The target is transcription elongation factor GreA from the Parcubacteria group.

Target sequence: MTYYLTPERLEELKKELEILKGQKRNEVSERLLRAKEFGDLSENSEYVEAREEQSRVETRIYELEDMMKHVSIIKKGDGGVEARIGSTLTVEKDGVTKTFTIVGSEESKPEENKISNESPLGAAFLGKKAGDSAQVSTPNGQATYKITRVE

Starting minibinder: MSFRAVYEVMKEAGASDKDIEIVMDIAPFLPRLRHRPKYQKARDYLEQAMQTEDLEEKKRLVKKLIKVLKELGEMLAELAKEEAANQ

Co-folded model of the target and the binder:
Amino acid sequence: MTYYLTPERLEELKKELEILKGQKRNEVSERLLRAKEFGDLSENSEYVEAREEQSRVETRIYELEDMMKHVSIIKKGDGGVEARIGSTLTVEKDGVTKTFTIVGSEESKPEENKISNESPLGAAFLGKKAGDSAQVSTPNGQATYKITRVE
Amino acid sequence: MSFRAVYEVMKEAGASDKDIEIVMDIAPFLPRLRHRPKYQKARDYLEQAMQTEDLEEKKRLVKKLIKVLKELGEMLAELAKEEAANQ
Repeated sequence: MTYYLTPERLEELKKELEILKGQKRNEVSERLLRAKEFGDLSENSEYVEAREEQSRVETRIYELEDMMKHVSIIKKGDGGVEARIGSTLTVEKDGVTKTFTIVGSEESKPEENKISNESPLGAAFLGKKAGDSAQVSTPNGQATYKITRVE
Repeated sequence: MSFRAVYEVMKEAGASDKDIEIVMDIAPFLPRLRHRPKYQKARDYLEQAMQTEDLEEKKRLVKKLIKVLKELGEMLAELAKEEAANQ
């Protein structure tokens, strides 16, 4: 399965993986060692709880390592069919044509029509194609945009 | 397959601490093999062991469960060797 991530999101996941493989594994290992010092594994609820935590840590590590093997970095759009981070859309609302570029949260510049993928408007445009409509909740109710071009 | 269920049936069957530790060392990694036929075989033995009230039958099923889980552990070790060789 291919995972589509911004460079920022990828870096966050790499940091999570580093913490899990270092600090969290060490904490679980120490917890297991302390639980085992009592010697009676058949009546040791702390041992079972430590093993359950180990399972959660190792499952997350496996998930993250799988993501790292199958990641595709989201960059500025290539003029594709579906809107994604990096895409520029031409839309129409109430007879007025506007252009928006979907960017990551740290790259948002509303004065340049660069909207965050996490904003209501950016989220509504993600995955859309020319010919689609996108609905966004505003203080005045639902606003509908007709997407005329994605590049 | 429930981690706690495996632990409980082994406890009820009187499995040794050594066998419990070996199985619990493997168990956190078993989800990586969840699509393998041998994983389903382990699930089947676990479910049968949980459902039987006959202690001797439970011990027999748990012995089979432990054997299959150890075989799954060998598969995990082999996958780890393959991944290291491909890096």

Every structure here, and every verdict on whether a change strengthens, weakens or maintains binding, is computed rather than measured.

Our first variant makes the change F3L in the binder's first helix. It is predicted to bind far more strongly than the reference, meaning the best design so far, here the starting one. Phenylalanine lies against target R51 and S55, whereas leucine keeps only R51. Binder K11 also loses its salt bridge to target E43, so the contacts don't explain the gain. Perhaps the smaller side chain fits more easily against the target helix. We carry F3L forward in the reference.

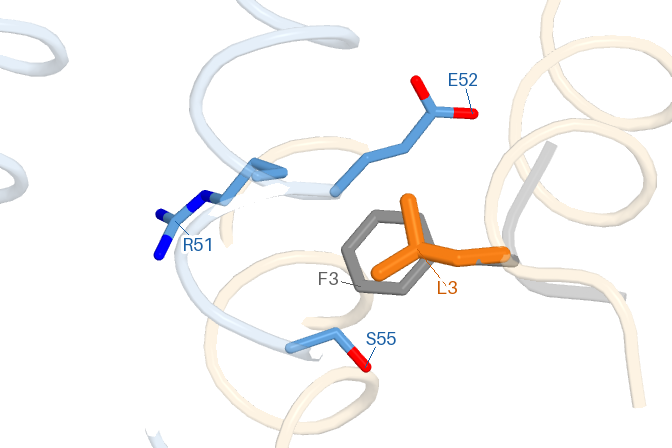
F3L beside target R51, E52 and S55, with the old side chain in gray, the new one in orange and target residues in blue. Each close-up shows one of several predicted models, with close polar atoms joined by dashes; the discussion ignores those that don't recur across predictions.

For the F29K variant, in the second helix, predicted binding deteriorates sharply. The phenylalanine ring rests on target E58. Lysine could in principle pair with that glutamate, but it hardly reaches it, apparently giving up the packing with no salt bridge in return. We keep F29.

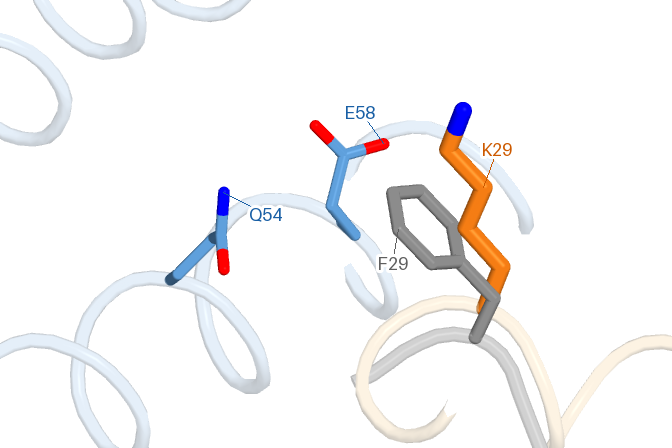
F29K with target Q54 and E58.

One turn along, R32G is computed to be detrimental to binding. Arginine forms a salt bridge with target E58 and leans on Y62, although it also sits near the target's positive R25. Glycine only grazes Y62, and the lost contacts seem to outweigh any relief from repulsion. R32 stays.

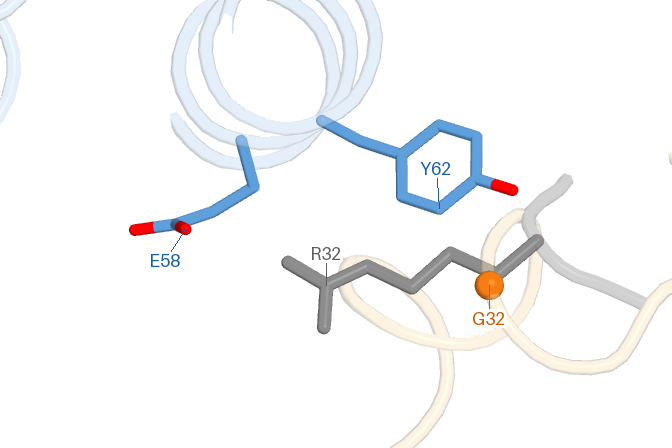
R32G with target E58 and Y62.

With R4K in the first helix, the binder is expected to track the reference closely. Arginine touches target V48 and makes a salt bridge to E52. Lysine still touches V48, while a backbone hydrogen bond to E52 takes the place of the bridge. That suggests the bridge is dispensable, but with nothing gained, the reference stands.

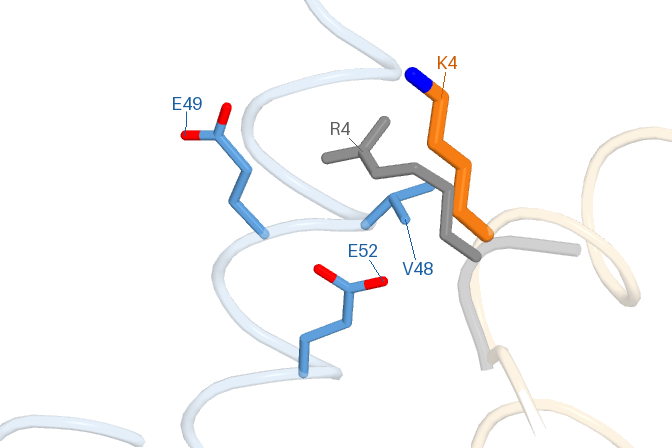
R4K with target V48, E49 and E52.

After L3Y, modelled binding moves far downward from the reference. Leucine sits against target R51, but the tyrosine variant cannot be placed reliably, so we have no new contacts to read. Since phenylalanine also does much worse than leucine, we can infer that an aromatic ring is too bulky here.

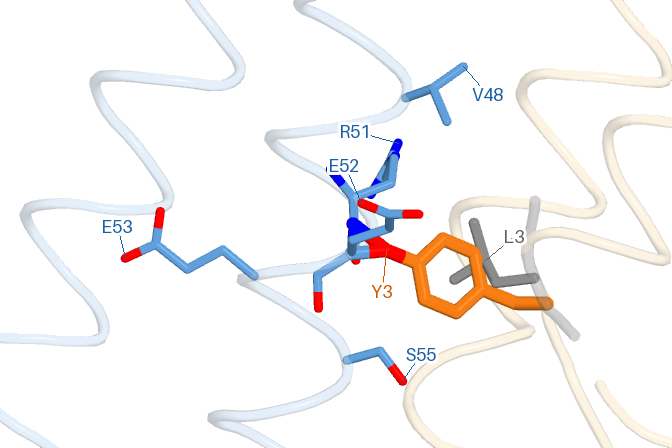
L3Y with target V48, R51, E52, E53 and S55.

The binder with R4Q is predicted to be comparable to the reference. Like lysine, glutamine keeps target V48 and trades the E52 salt bridge for a backbone hydrogen bond, while contacts elsewhere come and go. Position 4 evidently doesn't need a positive charge. We stay with arginine.

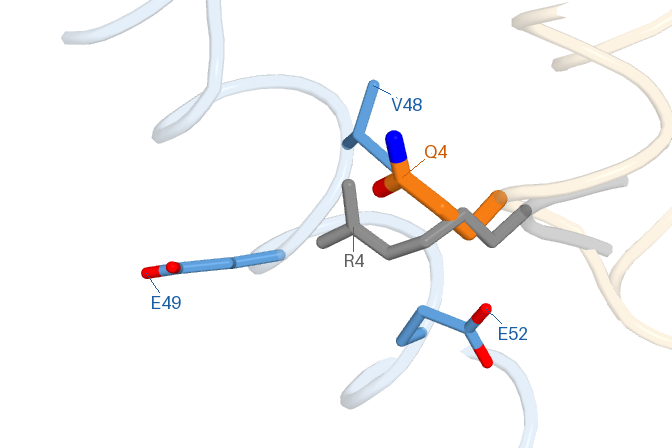
R4Q with target V48, E49 and E52.

For the R32F variant, binding is expected to deteriorate greatly. The ring preserves the contact with target Y62 but cannot replace the salt bridge to E58. The cost exceeds that of glycine, possibly because a large nonpolar group is poorly suited to such charged surroundings.

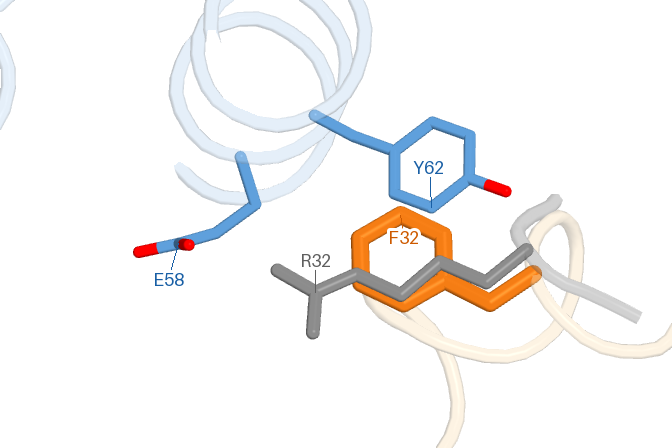
R32F with target E58 and Y62.

For predicted binding, F29G is severely detrimental. The ring's packing against target E58 disappears, and glycine makes no lasting contact. Glycine also tends to loosen a helix, which may add to the loss. Taken with lysine, this suggests that position 29 needs a broad surface to lay against the carbon stem of that glutamate.

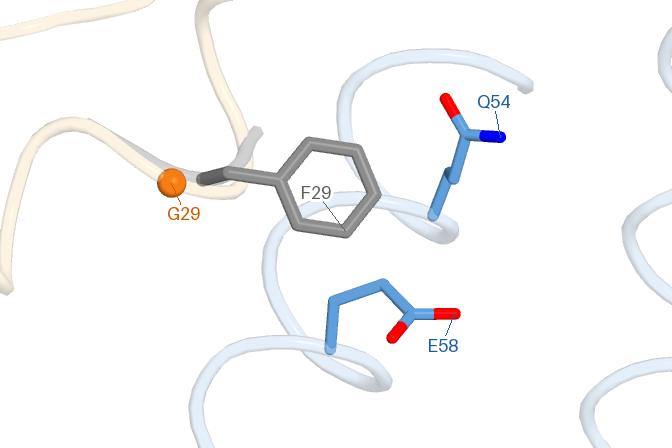
F29G with target Q54 and E58.

With Y7G in the first helix, we expect the binder to underperform the reference. Tyrosine hydrogen-bonds to the backbone of the target loop from L41 through N44, and nestles against L41, S42 and V48. Glycine holds on to none of these, which probably accounts for the drop.

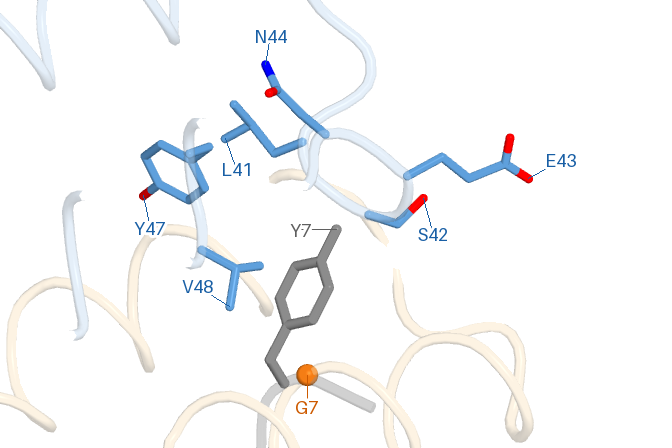
Y7G with target L41 through N44, Y47 and V48.

After D25W in the second helix, computed binding falls steeply. Aspartate forms a salt bridge with target R51, which tryptophan merely brushes. Binder K11 and I20 also lose touch with target S42. The change removes a charge pair, and its bulk may disturb the fit at the loop as well.

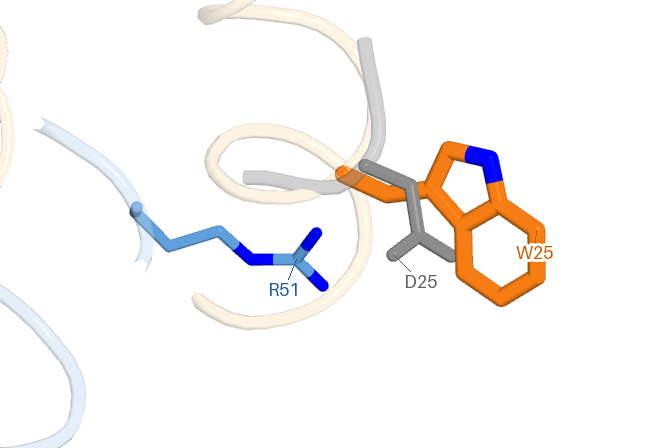
D25W with target R51.

The variant with Y7H is predicted to be a stronger binder than the reference. Of tyrosine's hydrogen bonds to the target loop, histidine retains only that to the L41 backbone, and it still lies against S42 and V48. Meanwhile binder K11 gains a salt bridge to target E43, and binder D17 meets target D40 and hydrogen-bonds to the L41 backbone. A smaller polar ring may let its neighbors settle onto the loop while keeping a hold that glycine lacks. Y7H joins F3L in the reference.

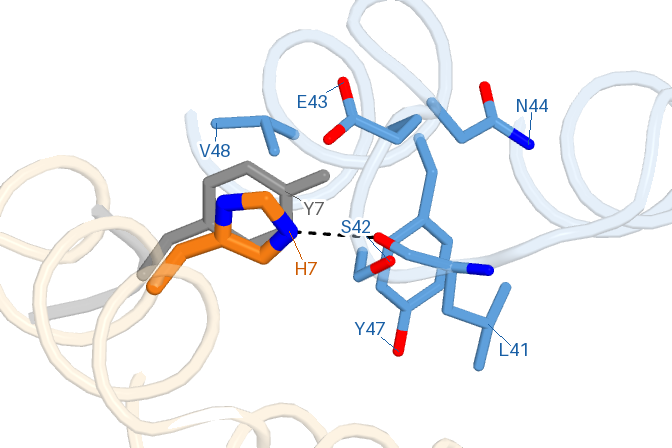
Y7H with target L41 through N44, Y47 and V48.

For K41E, in the binder's third helix, modelled binding persists essentially unchanged. Neither lysine nor glutamate makes a sustained contact with the target, which is presumably why reversing the charge matters so little. We leave this change behind.

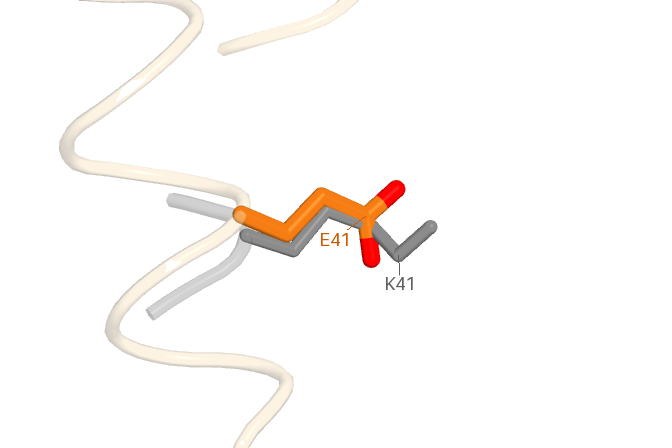
K41E on the binder, with no target residue near enough to be drawn.

In the second helix, I20W is predicted to be highly detrimental to binding. Isoleucine fits against target L41 and S42, while tryptophan touches L41 and V48. Binder H7 loses its packing with target S42, and its hydrogen bond shifts from the backbone of L41 to that of S42. Binder R4 also loses target V48. The large ring seems to crowd its neighbors out of position.

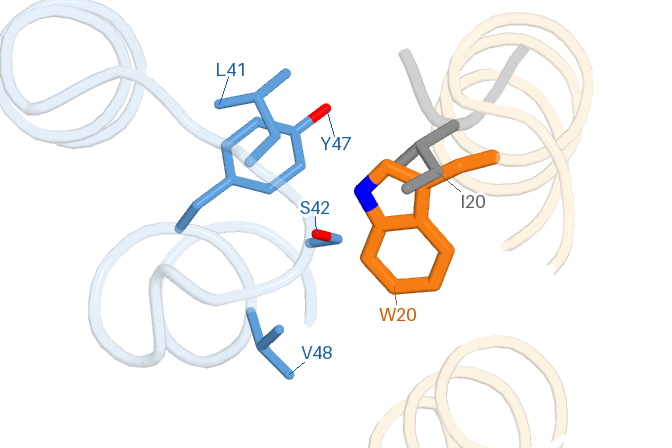
I20W with target L41, S42, Y47 and V48.

With P31T, farther along that helix, the binder is expected to keep pace with the reference. Proline scarcely reaches target T59, whereas threonine both packs against it and hydrogen-bonds to it. The new bond may only repay the cost of drawing polar groups out of water. The reference keeps proline.

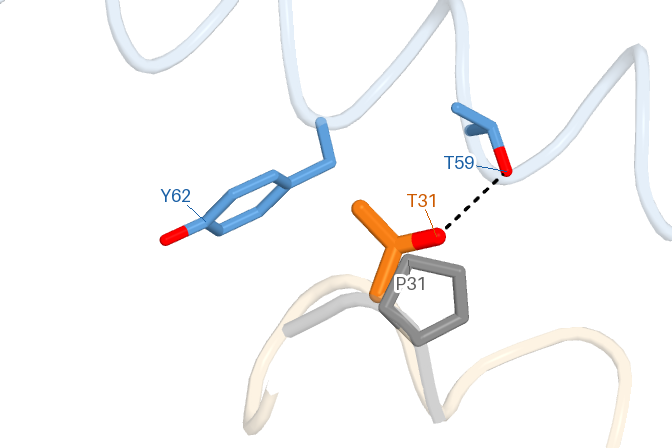
P31T with target T59 and Y62.

When R32G is made on the reference that now carries H7, predicted binding again moves downward. The salt bridge to target E58 goes, and only a faint contact with Y62 remains. Arginine's contribution thus appears to hold with either ring at position 7.

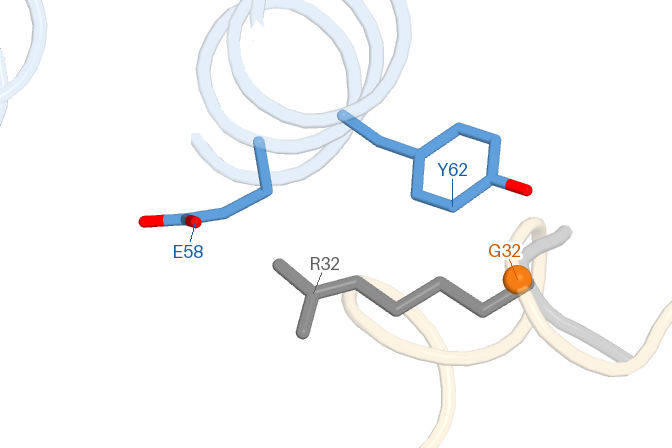
R32G with target E58 and Y62.

The binder with R32L is computed to be far weaker than the reference. Leucine, like phenylalanine, maintains contact with target Y62 and forfeits the E58 salt bridge. Both cost more than glycine, which supports the idea that nonpolar bulk is itself a liability at this charged spot.

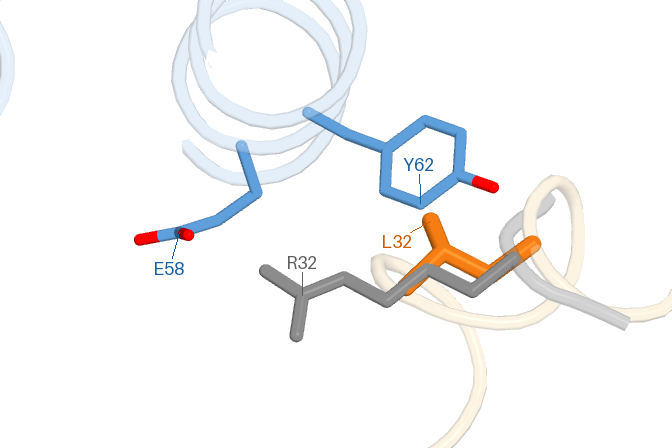
R32L with target E58 and Y62.

For the I20N variant, binding is predicted to deteriorate. Where isoleucine packs against target L41 and S42, asparagine only skims S42, and binder K11 and D17 lose some packing on the same loop. Set beside tryptophan, this points to a need for a nonpolar side chain of moderate size.

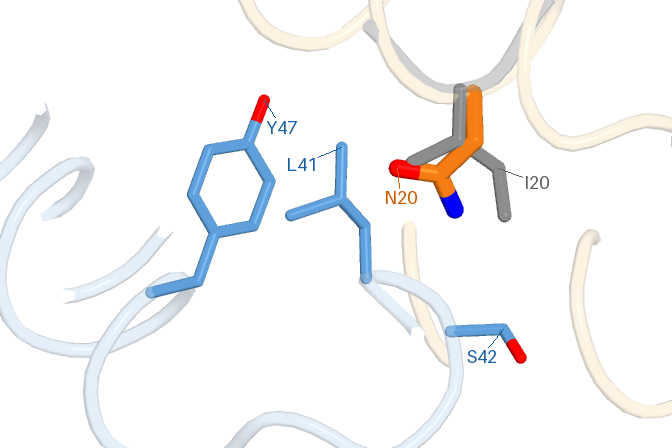
I20N with target L41, S42 and Y47.

For modelled binding, P31V is beneficial. Valine turns proline's glancing contact with target T59 into packing against both T59 and Y62. Next door, binder R32 switches its salt bridge from target E58 to E65. Threonine also replaces the proline, without benefit, so the likelier explanation is valine's nonpolar contact with Y62, perhaps helped by the new charge pairing. P31V enters the reference.

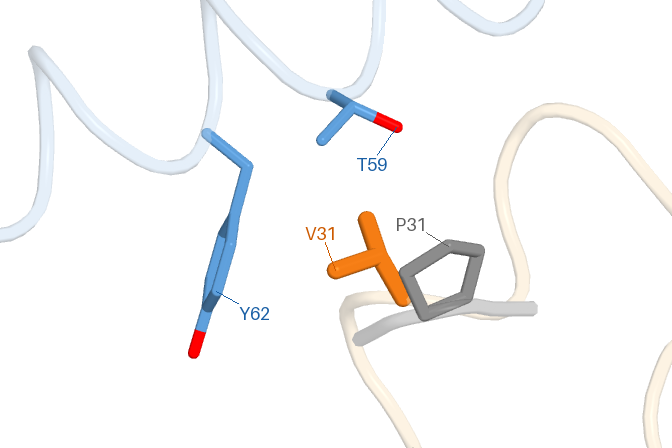
P31V with target T59 and Y62.

The best design overall therefore carries F3L, Y7H and P31V. It is predicted to bind far better than the starting design, and its interface is modelled with confidence.

Final sequence: MSLRAVHEVMKEAGASDKDIEIVMDIAPFLVRLRHRPKYQKARDYLEQAMQTEDLEEKKRLVKKLIKVLKELGEMLAELAKEEAANQ

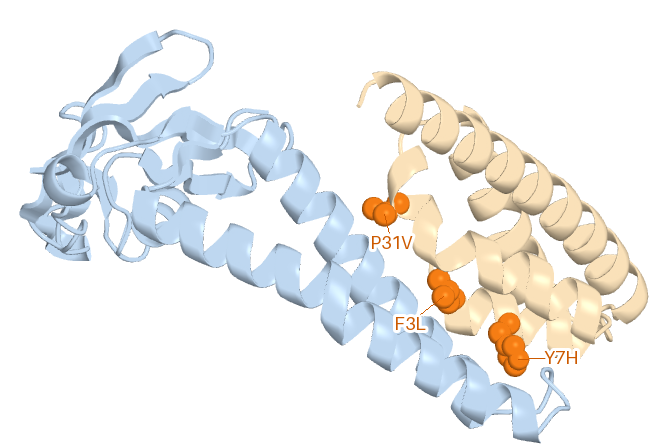
The whole final complex, with the target in pale blue, the binder in pale orange and the side chains that differ from the start as orange spheres.

So what does this target want from a binder? At the target loop from D40 to E43, the predictions favor a compact, hydrogen-bonding ring at binder position 7 and a medium-sized nonpolar residue at 20. Binder K11 and E21 flank this patch with salt bridges to target E43 and K36, though no variant tests them directly.

Along the target helix, they favor leucine at 3 and aspartate at 25 against R51, phenylalanine at 29 over E58, and valine at 31 against T59 and Y62. At 32 they favor arginine, which can touch target Y62 while pairing with a nearby glutamate. Binder M24 and P28 also line this helix but are untested. Position 4 accepts other long polar residues, and position 41 tolerates a charge reversal.

The predictions argue against aromatic bulk at 3, tryptophan at 20 or 25, and nonpolar replacements at 32. They also disfavor giving up packing for asparagine at 20 or lysine at 29, and cutting positions 7, 29 or 32 back to glycine.